Interviewer: A tryptophan sits on a helix at the heart of this site, with histidines and a tyrosine-bearing loop nearby. The target is a cyclic nucleotide-binding domain-containing protein from Gammaproteobacteria, and the binder is a 64-residue minibinder.

Target sequence: MQQANDDQYGIERTRQLLSGVPFFNEVARGEPGQFELLKTKTRILVAAPGEQIIKAGDVDTTLYFLLRGQLEVLAEQDDDAPLYYVSPGEVFGTLSMLLGTPRSASIQVAESAREAVLASLDFNDFNDDDNSPYTLESRLAFFHMIVHHIRWTLEVKRMQMPDHELVQSLRKLPVFHGEKGTADELDALKIQAQALAELLCRWNEEPVASTGTLQLT

Starting binder: MFRRRGELTAEELREMLRRADRQVERIKRESRGNRREWEDELEFLEYFRGIIRAKLEFLEEQRR

A model of the two together, with the target as the first chain:
């Protein structure tokens, strides 16, 4: 991937590109000064059709957002059928980021795309309770986005495998009952994100077992 | 038309969107005493609908 500079993407065009991602819009709307900080810590990357963004087995915890184009999540075997298509506005790379595990699948730019434009962020800037440069409000927005995206991914899995035994585990996830907008909420979101990521990881490891019938009678 | 494995079809995406729309309407009519839990669910459903709309837009652009 090649990092874009200001010559290719001016300040206004960068702001327009990032506005396609709900997280960036939420920060900009809530705290414009935090959005300016976020822009300085966000790398804009450009990739060609067919270019590999993530390689299965790599030890890499970079978090990405797709801003333009389309990506393909590749199956383990080198057949033609991708497992999933990443669309503009989506975050990806969340499992390795949260769990510290190697990348579980390769991701590449779709050949049909002219190019892909991505953003990358450092998770530790949001996760570090002692040294985060972001406000509590911005950190809450970040972890809400992470939780929402893993829930989306689990719903896609549930649609594809509605009888999977792990569907029942979706109902057991932690629920936060305290005051919103607090450090306690942030801690709860981290616990939720971890639990969701672990569930998705288990689901990804049992593709054959998902063909069984779990009947509710 | 040939369906690729792992790809969400336009019909699947529209059904998911209809279910999300109905759930948003139900929550807005019933929510009062448990606003905190419903607020998070409404935010998730809006995120959910946003992804679906982006994917539907992409599929329409593939029509040439």
């Amino acid at each position: 991937m090649q990092q874009a500079n200001d010559d290719q993407y001016g300040i206004e065009r960068t702001r327009q590109l990032l506005s396609g991602v709900p997280f960036f819009n939420e920060v900009a709307r809530g705290e414009p000064g935090q959005f300016e900080l976020l822009k300085t810590k966000t790398r804009i990357l450009v990739a060609a059709p067919g270019e590999q963004i993530i390689k299965a087995g790599d030890v890499d915890t970079t978090l990405y957002f797709l801003l333009r184009g389309q990506l393909e999540v590749l199956a383990e075997q080198d057949d033609d059928a991708p497992l999933y298509y990443v669309s503009p506005g989506e975050v990806f790379g969340t499992l390795s980021m949260l769990l510290g595990t190697p990348r579980s699948a390769s991701i590449q730019v779709a050949e049909s795309a002219r190019e892909a434009v991505l953003a990358s962020l450092d998770f530790n800037d949001f996760n570090d309770d002692d040294n985060s440069p972001y406000t509590l409000e911005s950190r809450l927005a970040f972890f809400h986005m992470i939780v929402h995206h893993i829930r989306w991914t689990l719903e896609v899995k549930r649609m594809q495998m509605p009888d999977h035994e792990l569907v029942q585990s979706l109902r057991k996830l932690p629920v936060f009952h305290g005051e919103k907008g607090t450090a306690d909420e942030l801690d709860a979101l981290k616990i939720q994100a971890q639990a969701l990521a672990e569930l998705l990881c288990r689901w990804n490891e049992e593709p054959v077992a998902s063909t069984g019938t779990l009947q509710l009678t | 038309m040939f369906r690729r494995r792992g790809e969400l079809t336009a019909e699947e995406l529209r059904e998911m969107l209809r279910r999300a729309d109905r759930q948003v309407e139900r929550i807005k009519r019933e929510s009062r005493g448990n606003r905190r839990e419903w607020e998070d669910e409404l935010e998730f459903l809006e995120y959910f609908r946003g992804i679906i709309r982006a994917k539907l837009e992409f599929l329409e652009e593939q029509r040439r």

How do they meet?

Designer: The binder's Leu8, Met16, Phe48, Ile51, Ile52 and Lys55 surround that tryptophan, the target's Trp152, and its second helix supplies most of the interface. All structures and binding effects here come from computation, not measurement.

Interviewer: Is changing the binder's Asn34 to Asp predicted to strengthen or weaken binding?

Designer: Neither; predicted binding stays about the same. Neither side chain makes lasting contact with the target from this loop. The starting design remains the running best.

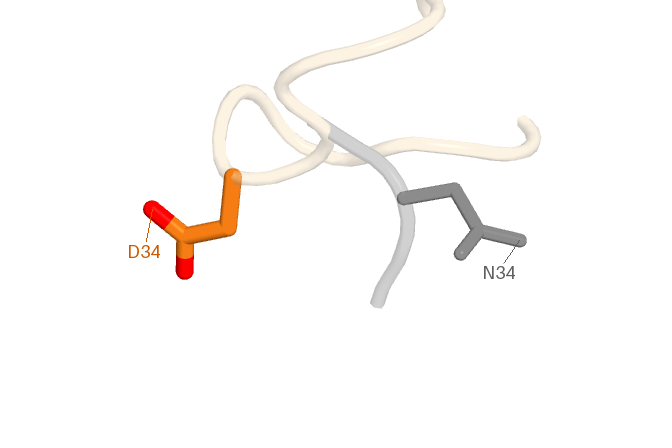
Asn34 to Asp, with the old side chain gray and the new orange; target residues, blue in close-ups, are too distant to appear. Each close-up shows one of several predicted models, with close polar atoms joined by dashes; the text follows the consensus of the predictions, so the two can differ.

Interviewer: Could Phe44 to Asn, Lys55 to Met and Phe58 to Thr boost affinity?

Designer: No, together they are expected to reduce it. In the second helix, Met55 still lies against the target's Tyr84 and Trp152, but loses lysine's salt bridge to Glu90 and hydrogen bonds to Tyr84, Ser87 and the Tyr85 backbone. Asn44 trades packing on the target's His148 for a hydrogen bond, and Thr58 only grazes Gln70. Any of these could contribute.

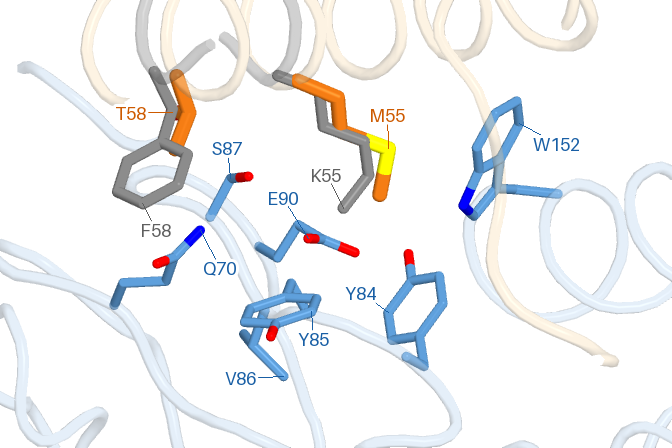
Lys55 to Met and Phe58 to Thr, with target Gln70, Tyr84, Glu90 and Trp152.

Interviewer: Would a candidate with Glu37 to Arg, Glu39 to Asp and Asp40 to Asn bind less well than the running best?

Designer: No, it is predicted to bind about as well, and is set aside. Early in the second helix, Arg37 gives up the target's Val175 and His177. Asp39 stays against the target's Lys180, while Asn40 replaces a salt bridge to that lysine with a hydrogen bond. This stretch seems tolerant.

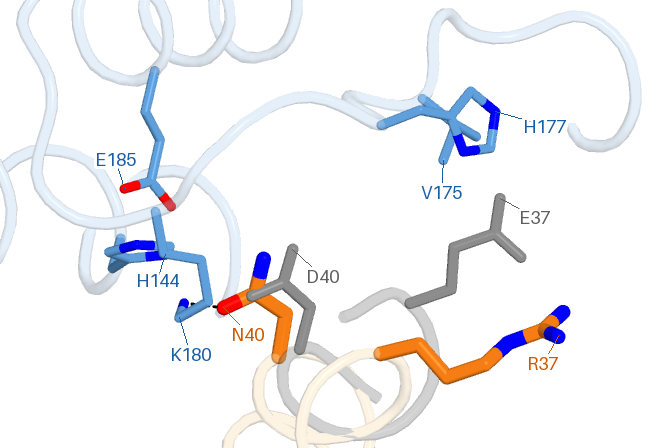
Asp40 to Asn and Glu37 to Arg, with target Val175, His177, Lys180 and Glu185.

Interviewer: How does Ile51 to Tyr affect the bound state?

Designer: The modelled bound state is greatly destabilised. Tyr51 keeps isoleucine's contact with the target's Trp152 and reaches Glu90, while the binder's Leu8 comes off Trp152. The ring may be too bulky for this spot on the second helix.

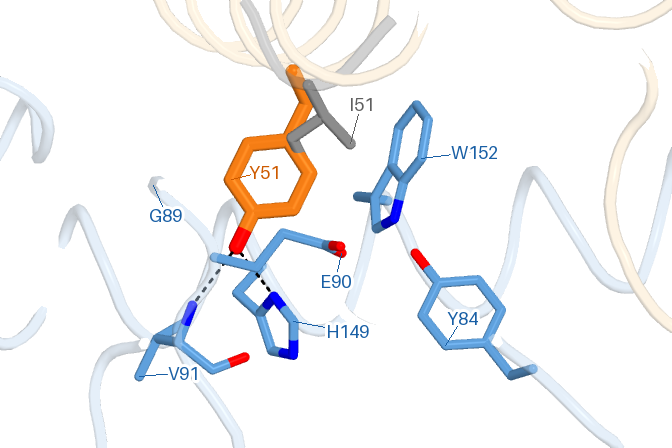
Ile51 to Tyr, with target Tyr84, Glu90, His149 and Trp152.

Interviewer: Does the Tyr47 to Glu candidate hold the target more tightly?

Designer: Seemingly not; its predicted grip loosens sharply. Tyr47 rests against the target's His148 and His149 and hydrogen-bonds to the latter. Glutamate packs and hydrogen-bonds only with His148, and the binder shifts. An aromatic ring with a hydroxyl probably spans the histidines better than a flexible acid.

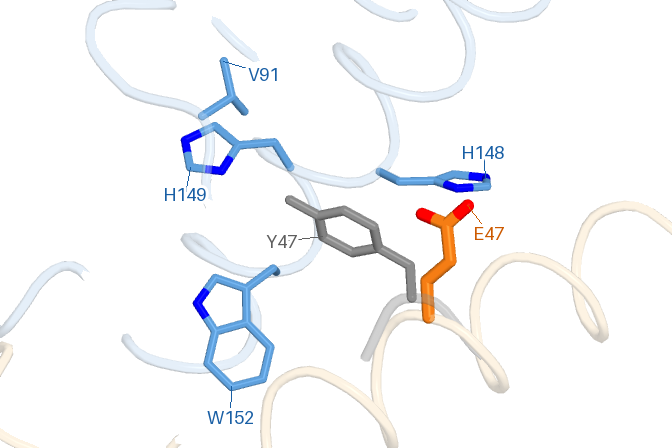
Tyr47 to Glu, with target Val91, His148, His149 and Trp152.

Interviewer: Good or bad for binding: Glu12 to Val, Met16 to Arg and Phe58 to Leu?

Designer: Neither, by prediction. In the first helix, Val12 has less contact with the target's Met159, and Arg16 keeps Met159 but leaves Trp152. Leu58 still meets the target's Gln70. As the binder shifts, its Glu7 and Leu8 lose contacts, but its Phe44 gains Trp152 and its Gln62 hydrogen-bonds to Gln70, perhaps compensating.

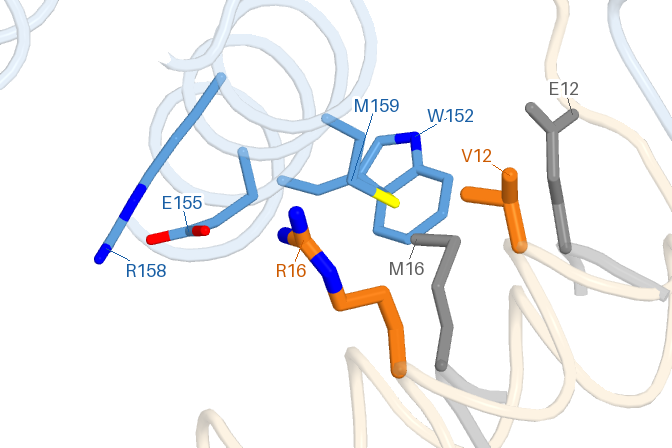
Met16 to Arg and Glu12 to Val, with target Trp152, Glu155, Arg158 and Met159.

Interviewer: Does Glu37 to Leu strengthen or weaken predicted binding?

Designer: Predicted binding hardly moves. Leucine loses the packing against the target's Val175 and the hydrogen bond to His177, which suggests both are dispensable. The starting design is still the running best.

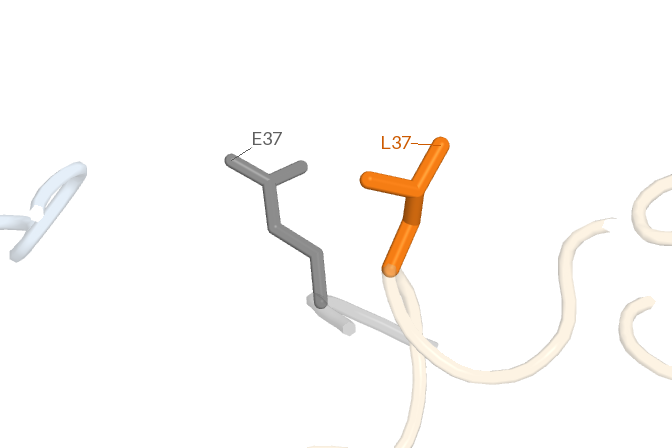
Glu37 to Leu, with no target residue near enough to draw.

Interviewer: Could Glu12 to Lys boost affinity?

Designer: Yes, it is expected to, and this becomes the running best. Lys12 only brushes the target's Met159, where glutamate packed, so its own contacts do not explain the gain. The binder resettles: its Gly6 backbone hydrogen-bonds to the target's Gln160, its Leu8 moves from Trp152 to Tyr84, and its Glu7 leaves Tyr85. The benefit may be indirect.

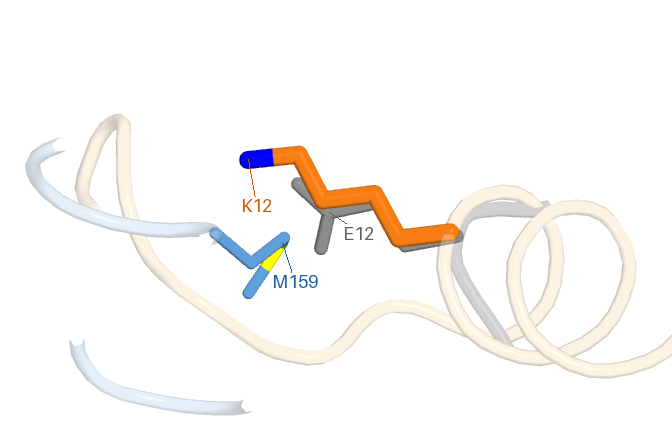
Glu12 to Lys, with target Met159.

Interviewer: Would adding Leu8 to Val, Asp40 to Tyr and Lys55 to Leu make it bind less well?

Designer: Yes, far less well in the prediction. The shorter Val8 loses leucine's packing against the target's Tyr84 and Val156. Leu55 keeps nonpolar contacts but cannot make lysine's hydrogen bonds or salt bridge. Tyr40 exchanges the salt bridge to the target's Lys180 for broader packing and a hydrogen bond to Glu185. The binder also moves, and no single change can be blamed.

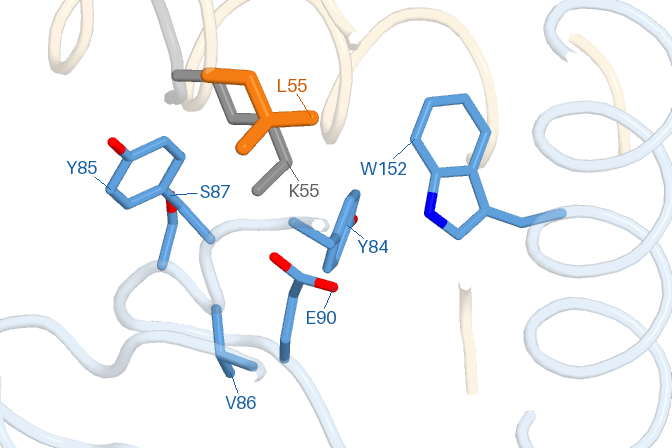
Lys55 to Leu, with target Tyr84, Tyr85, Ser87, Glu90 and Trp152.

Interviewer: What do Phe44 to Tyr, Phe48 to Trp and Gln62 to Met do to the bound state?

Designer: They are predicted to destabilise it. Tyr44 retains the target's His148 and Arg151, Trp48 adds Arg151 to Trp152 and Glu155, and Met62 skims Tyr85 instead of Gln70. Larger rings might fit less comfortably, but the contacts give no clear cause.

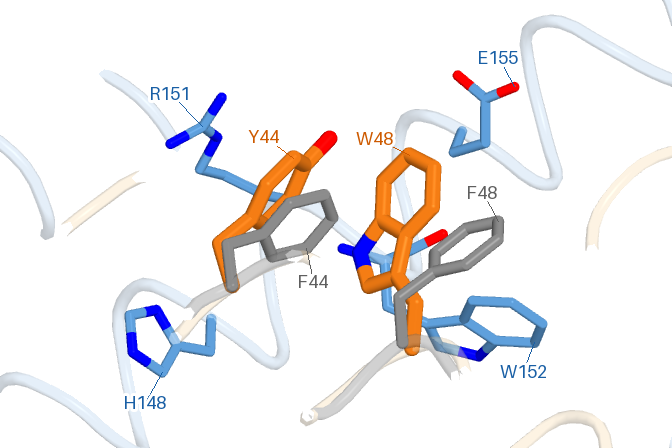
Phe44 to Tyr and Phe48 to Trp, with target His148, Arg151, Trp152 and Glu155.

Interviewer: With Glu43 to Asn, Lys55 to Arg and Gln62 to Thr, does the binder hold on more tightly?

Designer: Seemingly not; its computed grip is much looser, and its placement is too uncertain to read contacts. Glu43 and Gln62 were marginal to the interface, so suspicion falls on Lys55. Arginine keeps the charge, but its broader tip may not suit that niche.

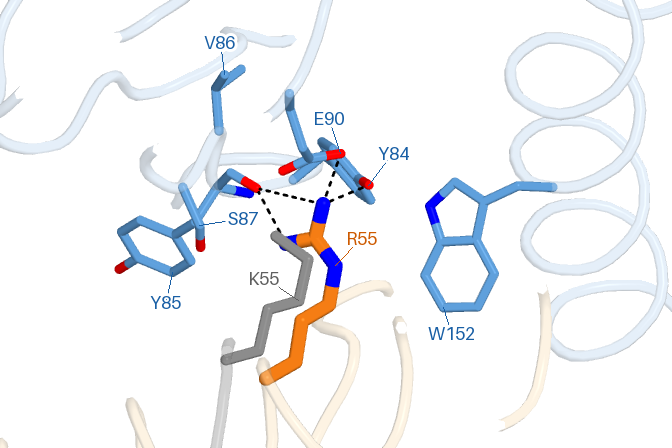
Lys55 to Arg, with target Tyr84, Tyr85, Ser87, Glu90 and Trp152.

Interviewer: Are Glu41 to Tyr, Tyr47 to Glu and Ala54 to Met good or bad for binding?

Designer: Very bad, as predicted, with no reliable bound arrangement. Glu41 had a salt bridge to the target's Arg151, Tyr47 engaged the histidines, and Ala54 scarcely reached Pro88. Tyr47 to Glu is damaging alone and may be enough to explain this.

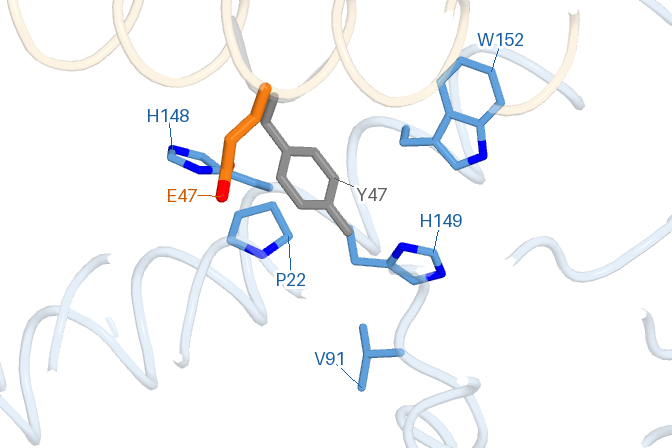
Tyr47 to Glu, overlaid on the earlier design's pose, with target His148, His149 and Trp152.

Interviewer: Are Glu39 to Leu, Glu43 to Gln and Ile51 to Val predicted to strengthen or weaken binding?

Designer: Neither; it is predicted to stay similar, so they are not kept. Leu39 eases away from the target's Lys180, Gln43 remains peripheral, and the binder's Tyr47 loses its hydrogen bond to His149. Val51 still meets Trp152, suggesting that a smaller branched side chain suffices.

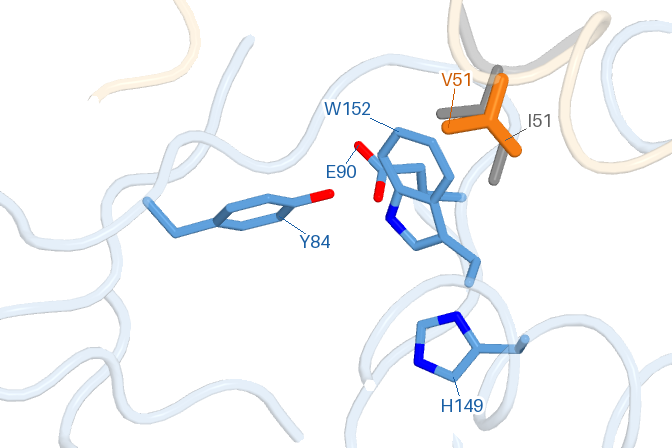
Ile51 to Val, with target Tyr84, Glu90, His149 and Trp152.

Interviewer: Could Phe48 to Tyr boost affinity?

Designer: No, expected affinity stays level. Either ring lies against the target's Trp152 and Glu155, and the hydroxyl adds no evident interaction. The running best still carries only Glu12 to Lys.

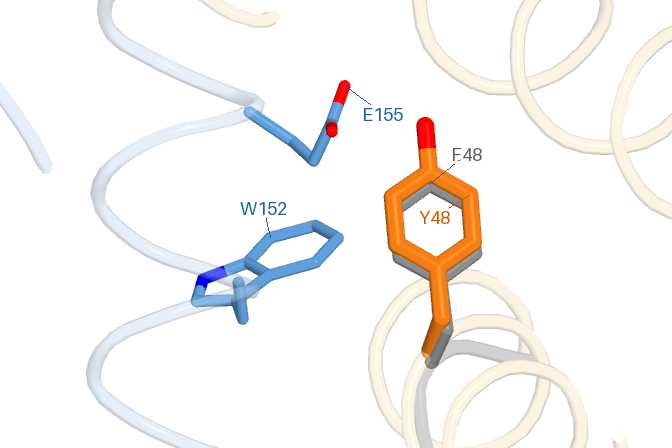
Phe48 to Tyr, with target Trp152 and Glu155.

Interviewer: Would a candidate with Glu7 to Tyr, Phe48 to Tyr and Ile52 to Ala bind less well than the running best?

Designer: No, it is predicted to bind better, and all three changes are kept. Glu7 had no stable contact from its loop, whereas Tyr7 nestles against the target's Val156, Met159, Gln160 and Leu214. It hydrogen-bonds to the backbones of Met159 and Gln160 and pairs backbone to backbone with Leu83. Nearby, the binder's Arg3 gains the target's Tyr85, and its Arg4 gains Asp79 and Leu83.

Tyr48 and the smaller Ala52 both retain Trp152, though hydrogen bonds from the binder's Gly6 to Gln160 and Lys55 to Tyr84 disappear. Phe48 to Tyr is neutral alone, but the contributions within this combination cannot be separated.

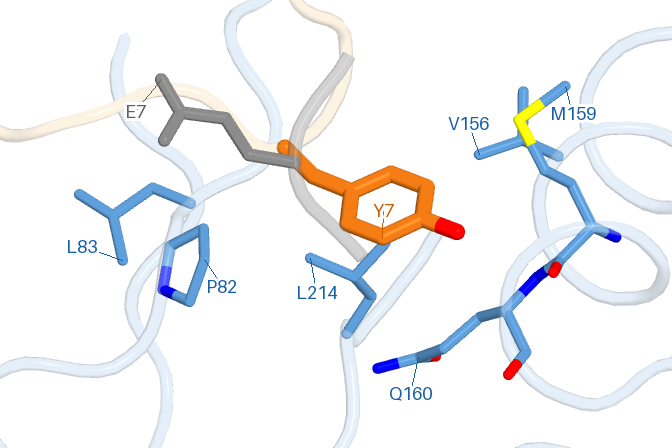
Glu7 to Tyr, with target Leu83, Val156, Met159, Gln160 and Leu214.

Interviewer: Which design comes out best overall?

Designer: The one combining Glu7 to Tyr, Glu12 to Lys, Phe48 to Tyr and Ile52 to Ala, which is predicted to bind far better than the start.

Its sequence: MFRRRGYLTAEKLREMLRRADRQVERIKRESRGNRREWEDELEFLEYYRGIARAKLEFLEEQRR

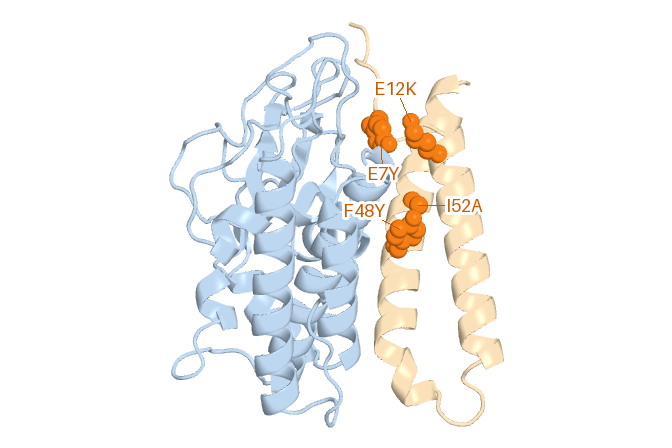
The final complex, with the target pale blue, the binder pale orange and side chains that differ from the start as orange spheres.

Interviewer: What does this target want from a binder?

Designer: The predictions favor nonpolar packing around the target's Trp152, with Phe or Tyr at binder position 48 and a compact Ile or Val at 51; position 52 can be as small as Ala. They favor keeping the binder's Phe44 and Tyr47 against the target's histidine patch, where Tyr47's packing seems to matter more than its hydrogen bond. Lys55 appears well suited too, laying its chain against Trp152 and its charge by Glu90. Every candidate replacing it fares worse, though always alongside other changes.

Toward the binder's N-terminus, the predictions favor Lys12 and, together with Tyr48 and Ala52, a Tyr7 that reaches the target's Val156 and Met159. Binder positions 37 and 39 look forgiving. The predictions argue against Glu at 47 and Tyr at 51 and, less certainly, against replacing Lys55 or enlarging the rings at 44 and 48 together.